Target, a YugN-like family protein from Thermoactinomycetaceae: MVLEDAGLKGMEKTLGAVEPVMNAAGFFRGGAWDYTKVNFDKKLLDGETEYYLRIRAYAKKGRPEKAQAVIQLENPVLLRHYFPHGLEETDEIPESLQEEVQSSIQQVKENLSD

Starting binder, a 73-residue minibinder: SSIERSEIEFLLSIVGNKKVYRAVESFLVRNLKAYLKKKGFSPIEIQKRAFALENFIRDMFHSMYNILEELLQ

Predicted starting complex, target first:
């Protein structure tokens, strides 16, 4: 499920400016190496069900592992871990996670808005 | 053939068991965090490494399950 977001999509910053803000909000790099994309994932739990709130970024300049790389943020997506299978987009946000999802996105947005 | 199939199905029942997955994840991640804290790693550096280990365990179980499931096809 792609989350409508009040300001993350299209935001351009360096990776060095973005990554500390993401880490402070509980988002960490995830997924395989891709020289054009980087995932910032936050693991969320609804009981025993694992979800990942993903903020993807696209490298516009430089390599996405370099602090000086310029990245552009995309809309957040909520993924569910379908054990023993992989991650897939959800149709809806569980009620138990609604507040944490919204507050996590807001924290990132506020701290990136210099 | 039927013996081989029943053994693959048994292994799938273990690899596909969420309690097994949670036990492995909890044990390894908890011990990694404790070790890194003892070594003086910052909370953020501990979280980065713990998250990487969690992802590795998730992907490992998925891969093991897929391999075993393909053997039944």
């Amino acid at each position: 499920m792609v989350l409508e977001d009040a300001g993350l999509k299209g935001m351009e910053k360096t990776l060095g400016a973005v990554e500390p803000v993401m880490n402070a909000a509980g988002f960490f790099r995830g997924g395989a190496w891709d020289y054009t994309k980087v995932n910032f994932d936050k693991k969320l739990l609804d009981g025993e069900t694992e979800y990942y709130l993903r903020i993807r970024a696209y490298a516009k300049k430089g390599r996405p592992e370099k602090a000086q790389a310029v990245i552009q943020l995309e809309n957040p997506v909520l993924l569910r871990h379908y054990f023993p299978h992989g991650l897939e987009e959800t149709d809806e946000i569980p009620e138990s996670l609604q507040e944490e999802v919204q507050s996590s996105i807001q924290q990132v947005k506020e701290n990136l808005s210099d | 053939s039927s013996i081989e199939r029943s053994e693959i199905e048994f292994l799938l029942s273990i690899v596909g068991n969420k309690k097994v997955y949670r036990a492995v994840e909890s044990f390894l991640v908890r011990n990694l965090k404790a070790y890194l804290k003892k070594k003086g790693f910052s909370p953020i550096e501990i979280q980065k490494r713990a998250f990487a280990l969690e992802n590795f365990i998730r992907d490992m179980f998925h891969s093991m399950y897929n391999i075993l499931e393909e053997l039944l096809q």

The site on the target included helical Asn23, strand residues Asp41, Lys43, Glu50, Tyr52, His81 and His85 to Leu87, and loop residues Phe28, Glu48, Phe83 and Pro84. The binder met it with its second and third helices. Binding was never measured; every structure and outcome here came from prediction.

## Variant 1

The K18R+I44E+F51A variant showed unchanged predicted binding. Arg18 still touched target Phe83 but lost Lys18's hydrogen bond to the target's Glu48 backbone, and Glu44 left target Asn23. Phe51 had lain against target Phe28, Asp41 and Tyr52, whereas the small alanine reached only Phe28. New salt bridges, from binder Lys48 to target Glu19 and binder Arg58 to target Asp41, may have compensated. The starting binder remained the working design.

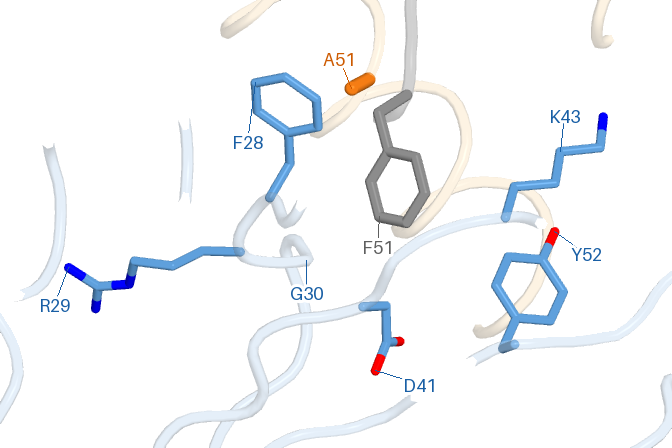
F51A beside target Phe28, Asp41 and Tyr52, with the old side chain gray, the new one orange and target residues blue. Throughout, dashed lines are the polar contacts of just the one model drawn; some don't hold up in repeat predictions, and the text doesn't count them.

## Variant 2

Predicted binding verdict, K18L in the binder: steady. Leucine kept the contact with target Phe83 but could not hydrogen-bond to the target's Glu48 backbone, suggesting that this bond was dispensable. The mutation was not kept.

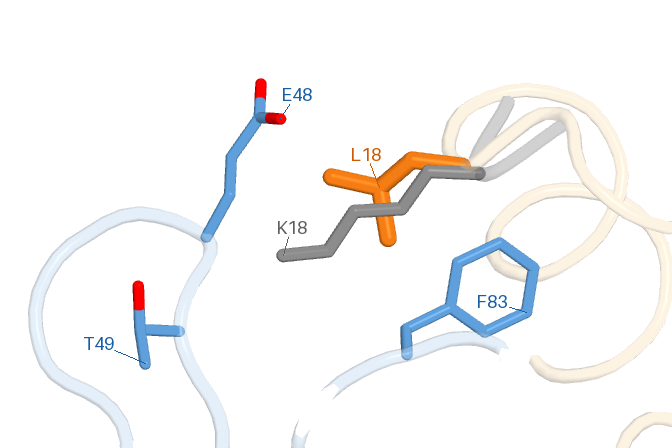
K18L with target Glu48 and Phe83.

## Variant 3

The modelled interaction between the target and the N17D+K48I+R58L variant suffered. Position 17 still only grazed target Phe83, while Ile48 added target Asn23 to its Phe28 contact. Arg58 had hydrogen-bonded to target Tyr52 and rested against Tyr52, His81 and Leu87; the shorter, nonpolar leucine lost the bond and Leu87. The binder's Glu54 salt bridge to target Lys43 also disappeared. Either loss could have mattered.

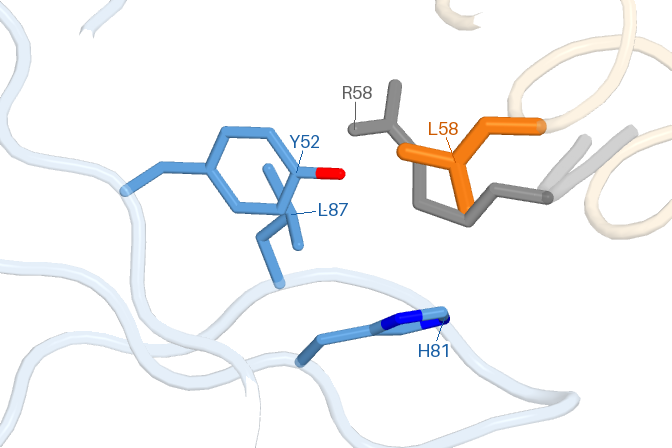
R58L with target Tyr52, His81 and Leu87.

## Variant 4

The V15A+R22P+Y65E variant showed poorer predicted binding. Ala15, like the valine, only brushed the target. Pro22 gave up Arg22's salt bridge to target Glu50 and hydrogen bond to the Glu48 backbone, and proline may also have strained the second helix. Glu65 kept target Pro84 but lost the His85 contact made by the tyrosine.

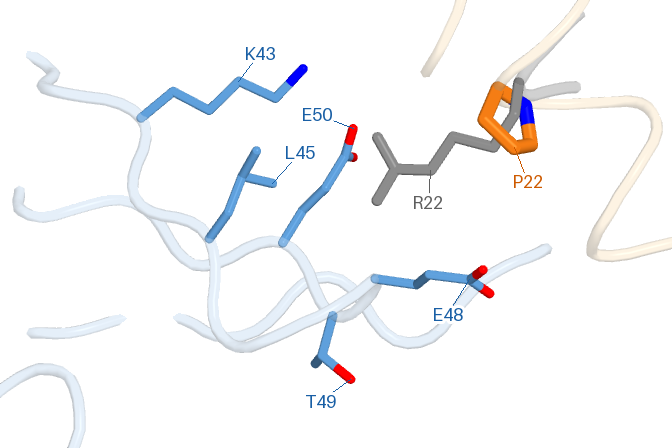
R22P with target Lys43, Glu48 and Glu50.

## Variant 5

Predicted binding verdict, H62D in the binder: improved. His62, on the third helix, had merely leaned on target His85 and Gly86. Aspartate nestled against target His81 and Pro84 and formed hydrogen bonds to His81 and the Gly86 backbone. A compact hydrogen-bond acceptor apparently suited the donors there. This variant became the working design.

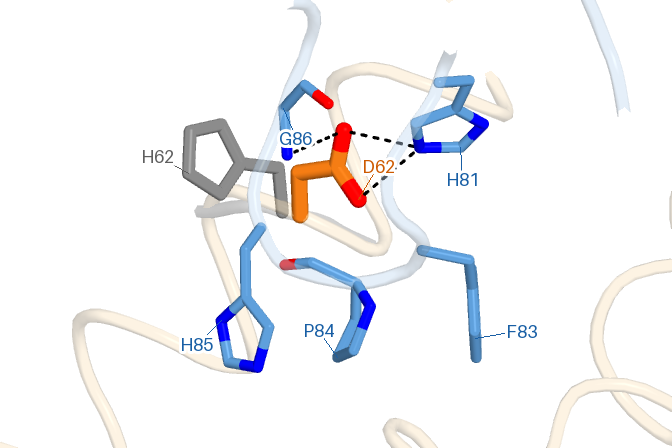
H62D with target His81, Pro84, His85 and Gly86.

## Variant 6

The modelled interaction between the target and the N17L variant suffered. In the loop before the binder's second helix, leucine pressed against target Phe83, which asparagine had only skimmed. Neighboring Lys18 lost its bond to the target's Glu48 backbone, but K18L had shed that bond harmlessly, so the contacts did not explain the decline.

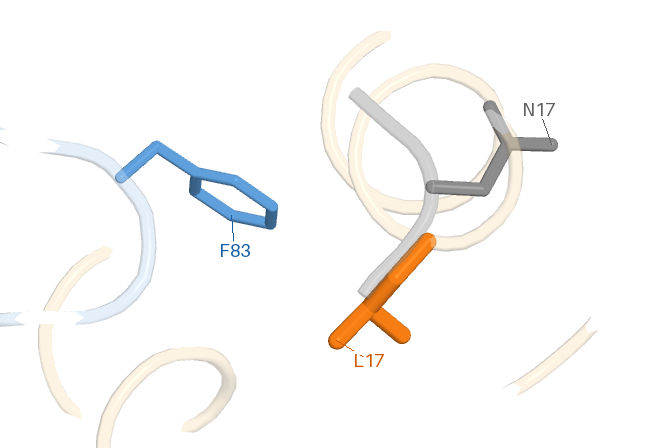
N17L with target Phe83.

## Variant 7

The R22I+F61M+D62N variant showed unchanged predicted binding. Ile22 kept contact with target Glu48 without the backbone hydrogen bond, and Met61 lost the phenylalanine's contact with target Phe83. Asn62 retained the bond to target His81 but not Gly86, while binder Asn66 gained bonds to target His85. Gains and losses may have balanced, and none of the mutations was kept.

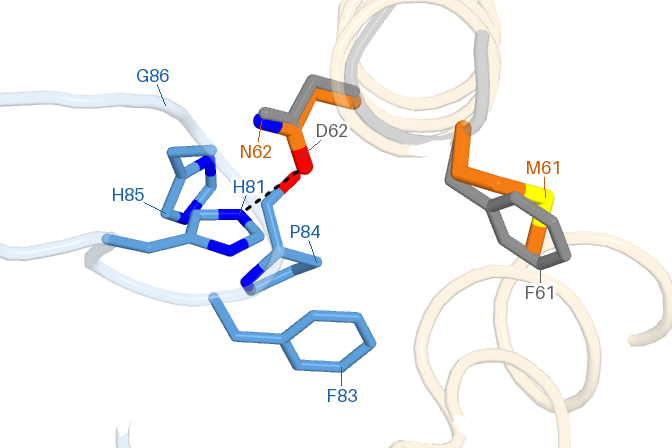
D62N+F61M with target His81, Phe83, His85 and Gly86.

## Variant 8

Predicted binding verdict, R58T in the binder: worsened. Threonine touched only target His81, giving up the Tyr52 hydrogen bond and the packing against Tyr52 and Leu87. This lone mutation showed that Arg58 mattered in the model, probably because it combined a long reach with a polar tip.

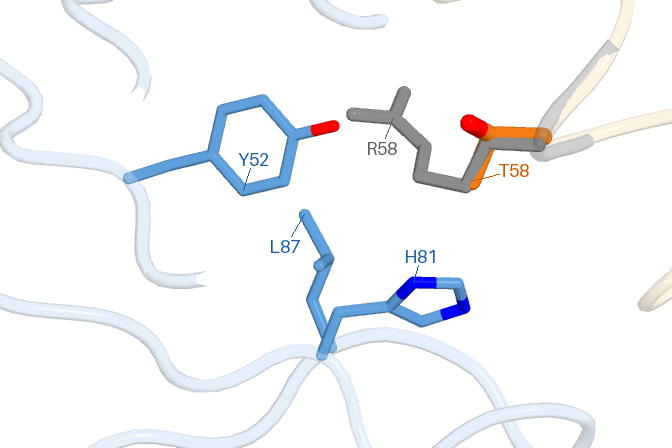
R58T with target Tyr52, His81 and Leu87.

## Variant 9

The modelled interaction between the target and the N17D variant was unaffected. Aspartate, similar in size to asparagine, stayed at the fringe of target Phe83. It was not kept, but the result suggested that the other mutations had caused variant 3's decline.

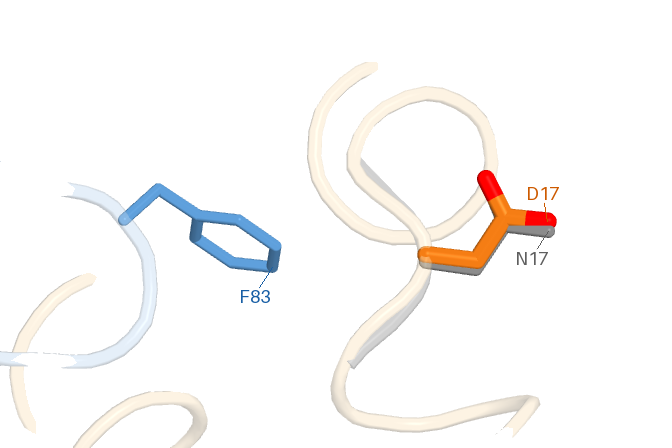
N17D with target Phe83.

## Variant 10

The R58Y+D62S+Y65F variant showed much poorer predicted binding. Tyr58 abandoned target Tyr52 and Leu87 and bonded to the backbone of Phe83 and His85. Ser62 traded the bonds to target His81 and Gly86 for one to the Pro84 backbone, and Phe65 lost target His85. Binder Tyr21 also stopped packing against target Glu50 and His81. The new hydrogen bonds apparently could not replace the arrangement around His81.

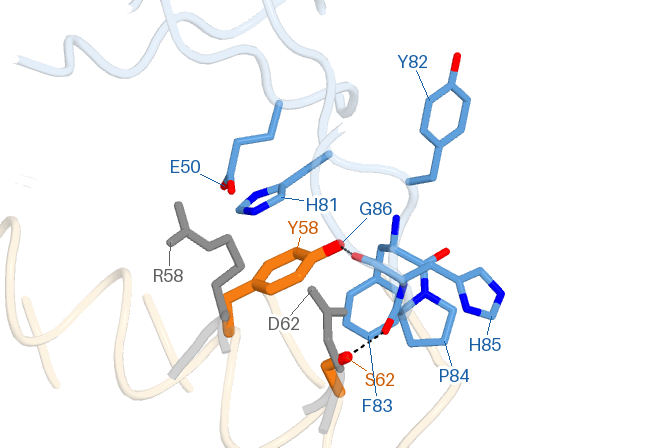
R58Y+D62S with target His81, Phe83, Pro84 and His85.

## Variant 11

Predicted binding verdict, N17F+R22Y+E54Y in the binder: greatly worsened. Phe17 moved onto target Phe83, while binder Phe61 lost it. Tyr22 kept the bond to the target's Glu48 backbone and added contact with Glu50. Uncharged Tyr54 touched target Lys43 but could not preserve glutamate's salt bridge. The three rings may have disturbed the fit, though none could be blamed alone.

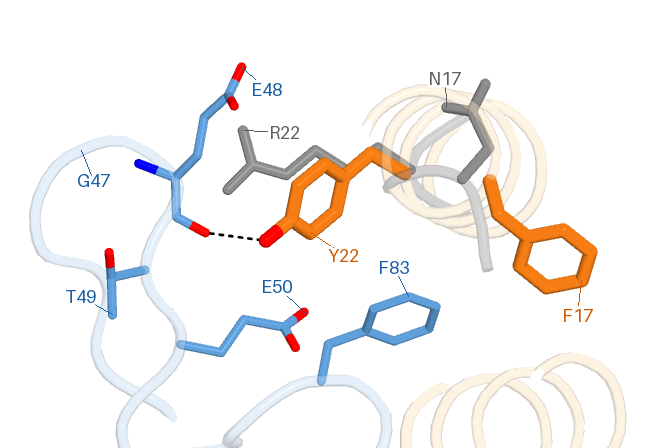
R22Y+N17F with target Glu48, Glu50 and Phe83.

## Variant 12

The modelled interaction between the target and the Y21F+E54D+N55L variant suffered. Without tyrosine's hydroxyl, Phe21 lost the hydrogen bond to target Glu50 and the packing against Glu50 and His81, keeping only Phe83. Asp54 preserved the salt bridge to target Lys43. Leu55 settled on target Tyr52, which binder Phe51 no longer touched. The missing hydroxyl was a plausible cause, but was not tested alone.

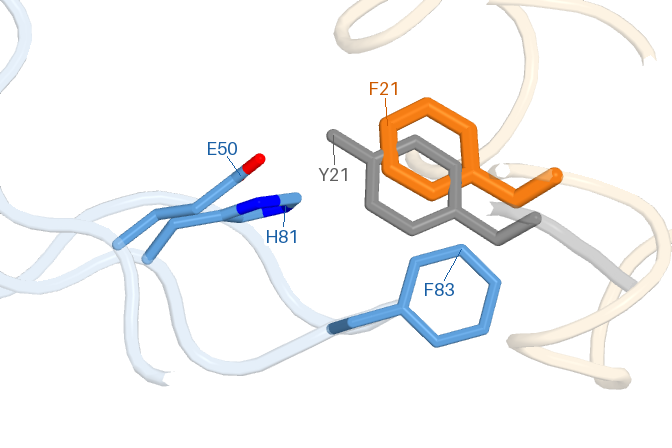
Y21F with target Glu50, His81 and Phe83.

## Variant 13

The K48Y+R58D+Y65D variant showed much poorer predicted binding. Tyr48 gained hydrogen bonds to target Glu19 and Asn23, while Asp65 lost target His85. Asp58 still bonded to target Tyr52, but lost the packing against Tyr52 and Leu87 and placed a negative charge near Glu50. Repulsion and reduced packing probably outweighed the new bonds.

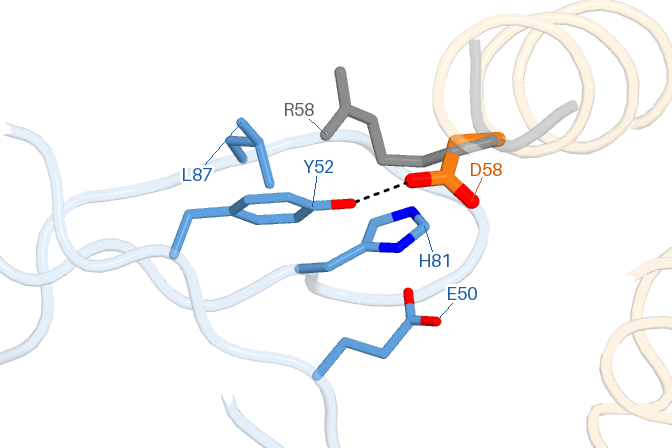
R58D with target Glu50, Tyr52, His81 and Leu87.

## Variant 14

Predicted binding verdict, E54P+R58M+F61K in the binder: worsened. Pro54 removed the salt bridge to target Lys43 and put a helix breaker in the third helix. Met58 matched arginine's packing against target Tyr52, His81 and Leu87, but not its hydrogen bond. Lys61 kept target Phe83 and bonded to the Pro84 backbone. Binder Tyr21 also lost target Glu50, leaving several possible causes.

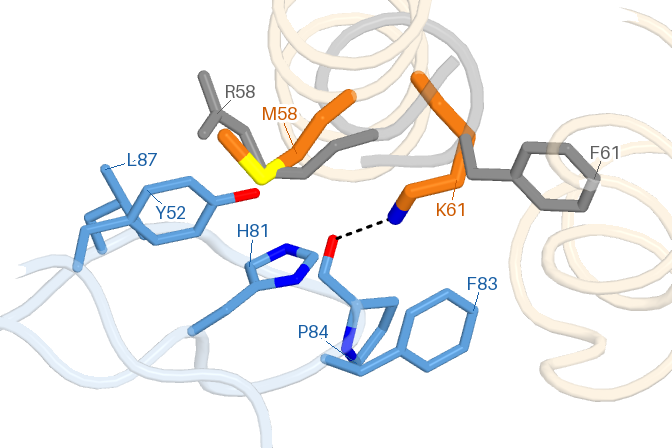
R58M+F61K with target Tyr52, His81, Phe83, Pro84 and Leu87.

## Variant 15

The modelled interaction between the target and the D62N variant was unaffected. Asparagine kept the hydrogen bond to target His81 and lost the one to Gly86. Binder Asn66 again bonded to target His85, while binder Phe61 left target Phe83. A negative charge at position 62 therefore seemed unnecessary, although Asp62 stayed in the working design.

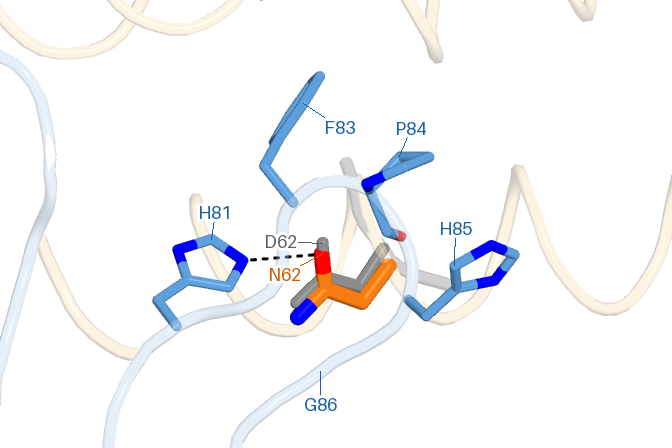
D62N with target His81, Pro84, His85 and Gly86.

## Variant 16

The N17F+I44N+F51D variant showed much poorer predicted binding. Phe17 again lay on target Phe83 while binder Phe61 lost it, and Asn44 retained only a glancing contact with target Asn23. Asp51 kept target Phe28 but lost Asp41 and Tyr52. Alanine had lost the same contacts in variant 1 without a net penalty, so a charge in this aromatic, acidic patch, or Phe17, was a likelier cause.

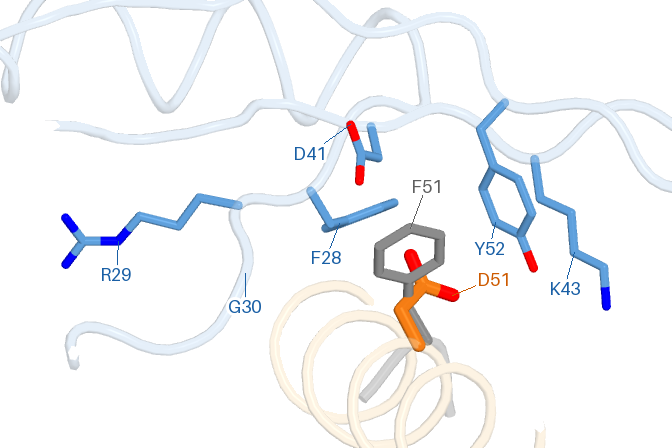
F51D with target Phe28, Asp41 and Tyr52.

## Variant 17

Predicted binding verdict, R22L+E69K+E70R in the binder: improved. Leu22 rested against target Glu48 without arginine's backbone hydrogen bond. Positions 69 and 70 made no lasting target contact before or after, so the contacts did not explain the gain. Leucine's preference for helices, or a more positive binder facing an acidic target, might have helped. All three mutations entered the working design.

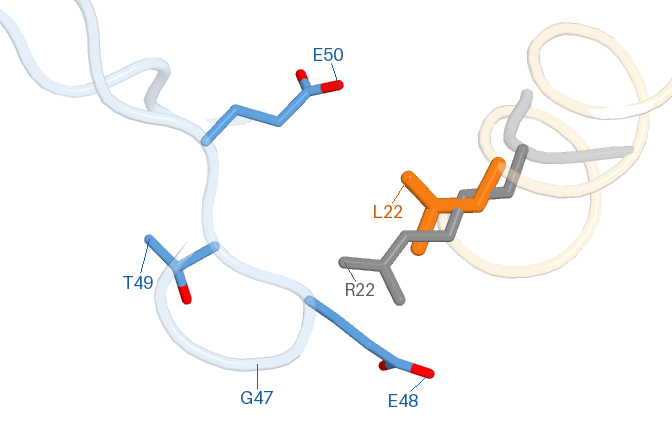
R22L with target Glu48 and Glu50.

## What the predictions favored

The best design overall carried R22L+H62D+E69K+E70R and was predicted to bind better than the start, with a confidently modelled interface.

Its sequence: SSIERSEIEFLLSIVGNKKVYLAVESFLVRNLKAYLKKKGFSPIEIQKRAFALENFIRDMFDSMYNILKRLLQ

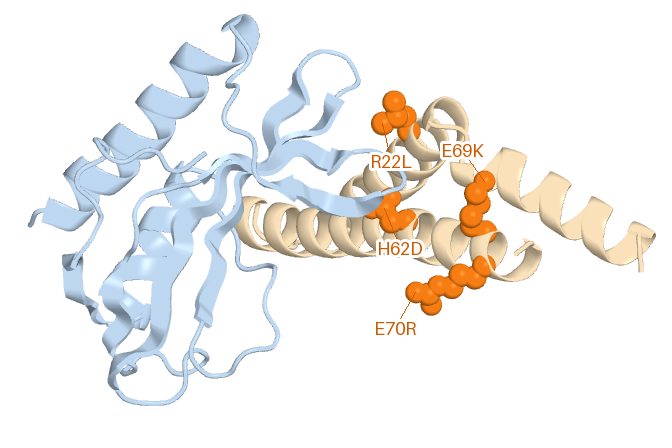
The whole final complex, with the target pale blue, the binder pale orange and side chains that differ from the start as orange spheres.

Single mutations gave the firmest lessons. The predictions favored a compact hydrogen-bonding residue, aspartate or asparagine, at binder position 62 beside target His81. They also favored the long, polar Arg58 across target Tyr52, His81 and Leu87, since every variant that replaced it fared worse.

Combined mutations gave weaker support for keeping binder Tyr21 against target Glu50, an acidic residue at position 54 opposite target Lys43, and Tyr65 over target Pro84 and His85. Binder Phe51 and Phe61 covered the target's Phe28 and Phe83, though each could be replaced in some combination. Position 18 tolerated leucine, and position 22 did not need a charge.

The predictions disfavored large hydrophobic residues at binder position 17 and, less certainly, acidic residues at 51, 58 or 65 and proline within the contacting helices.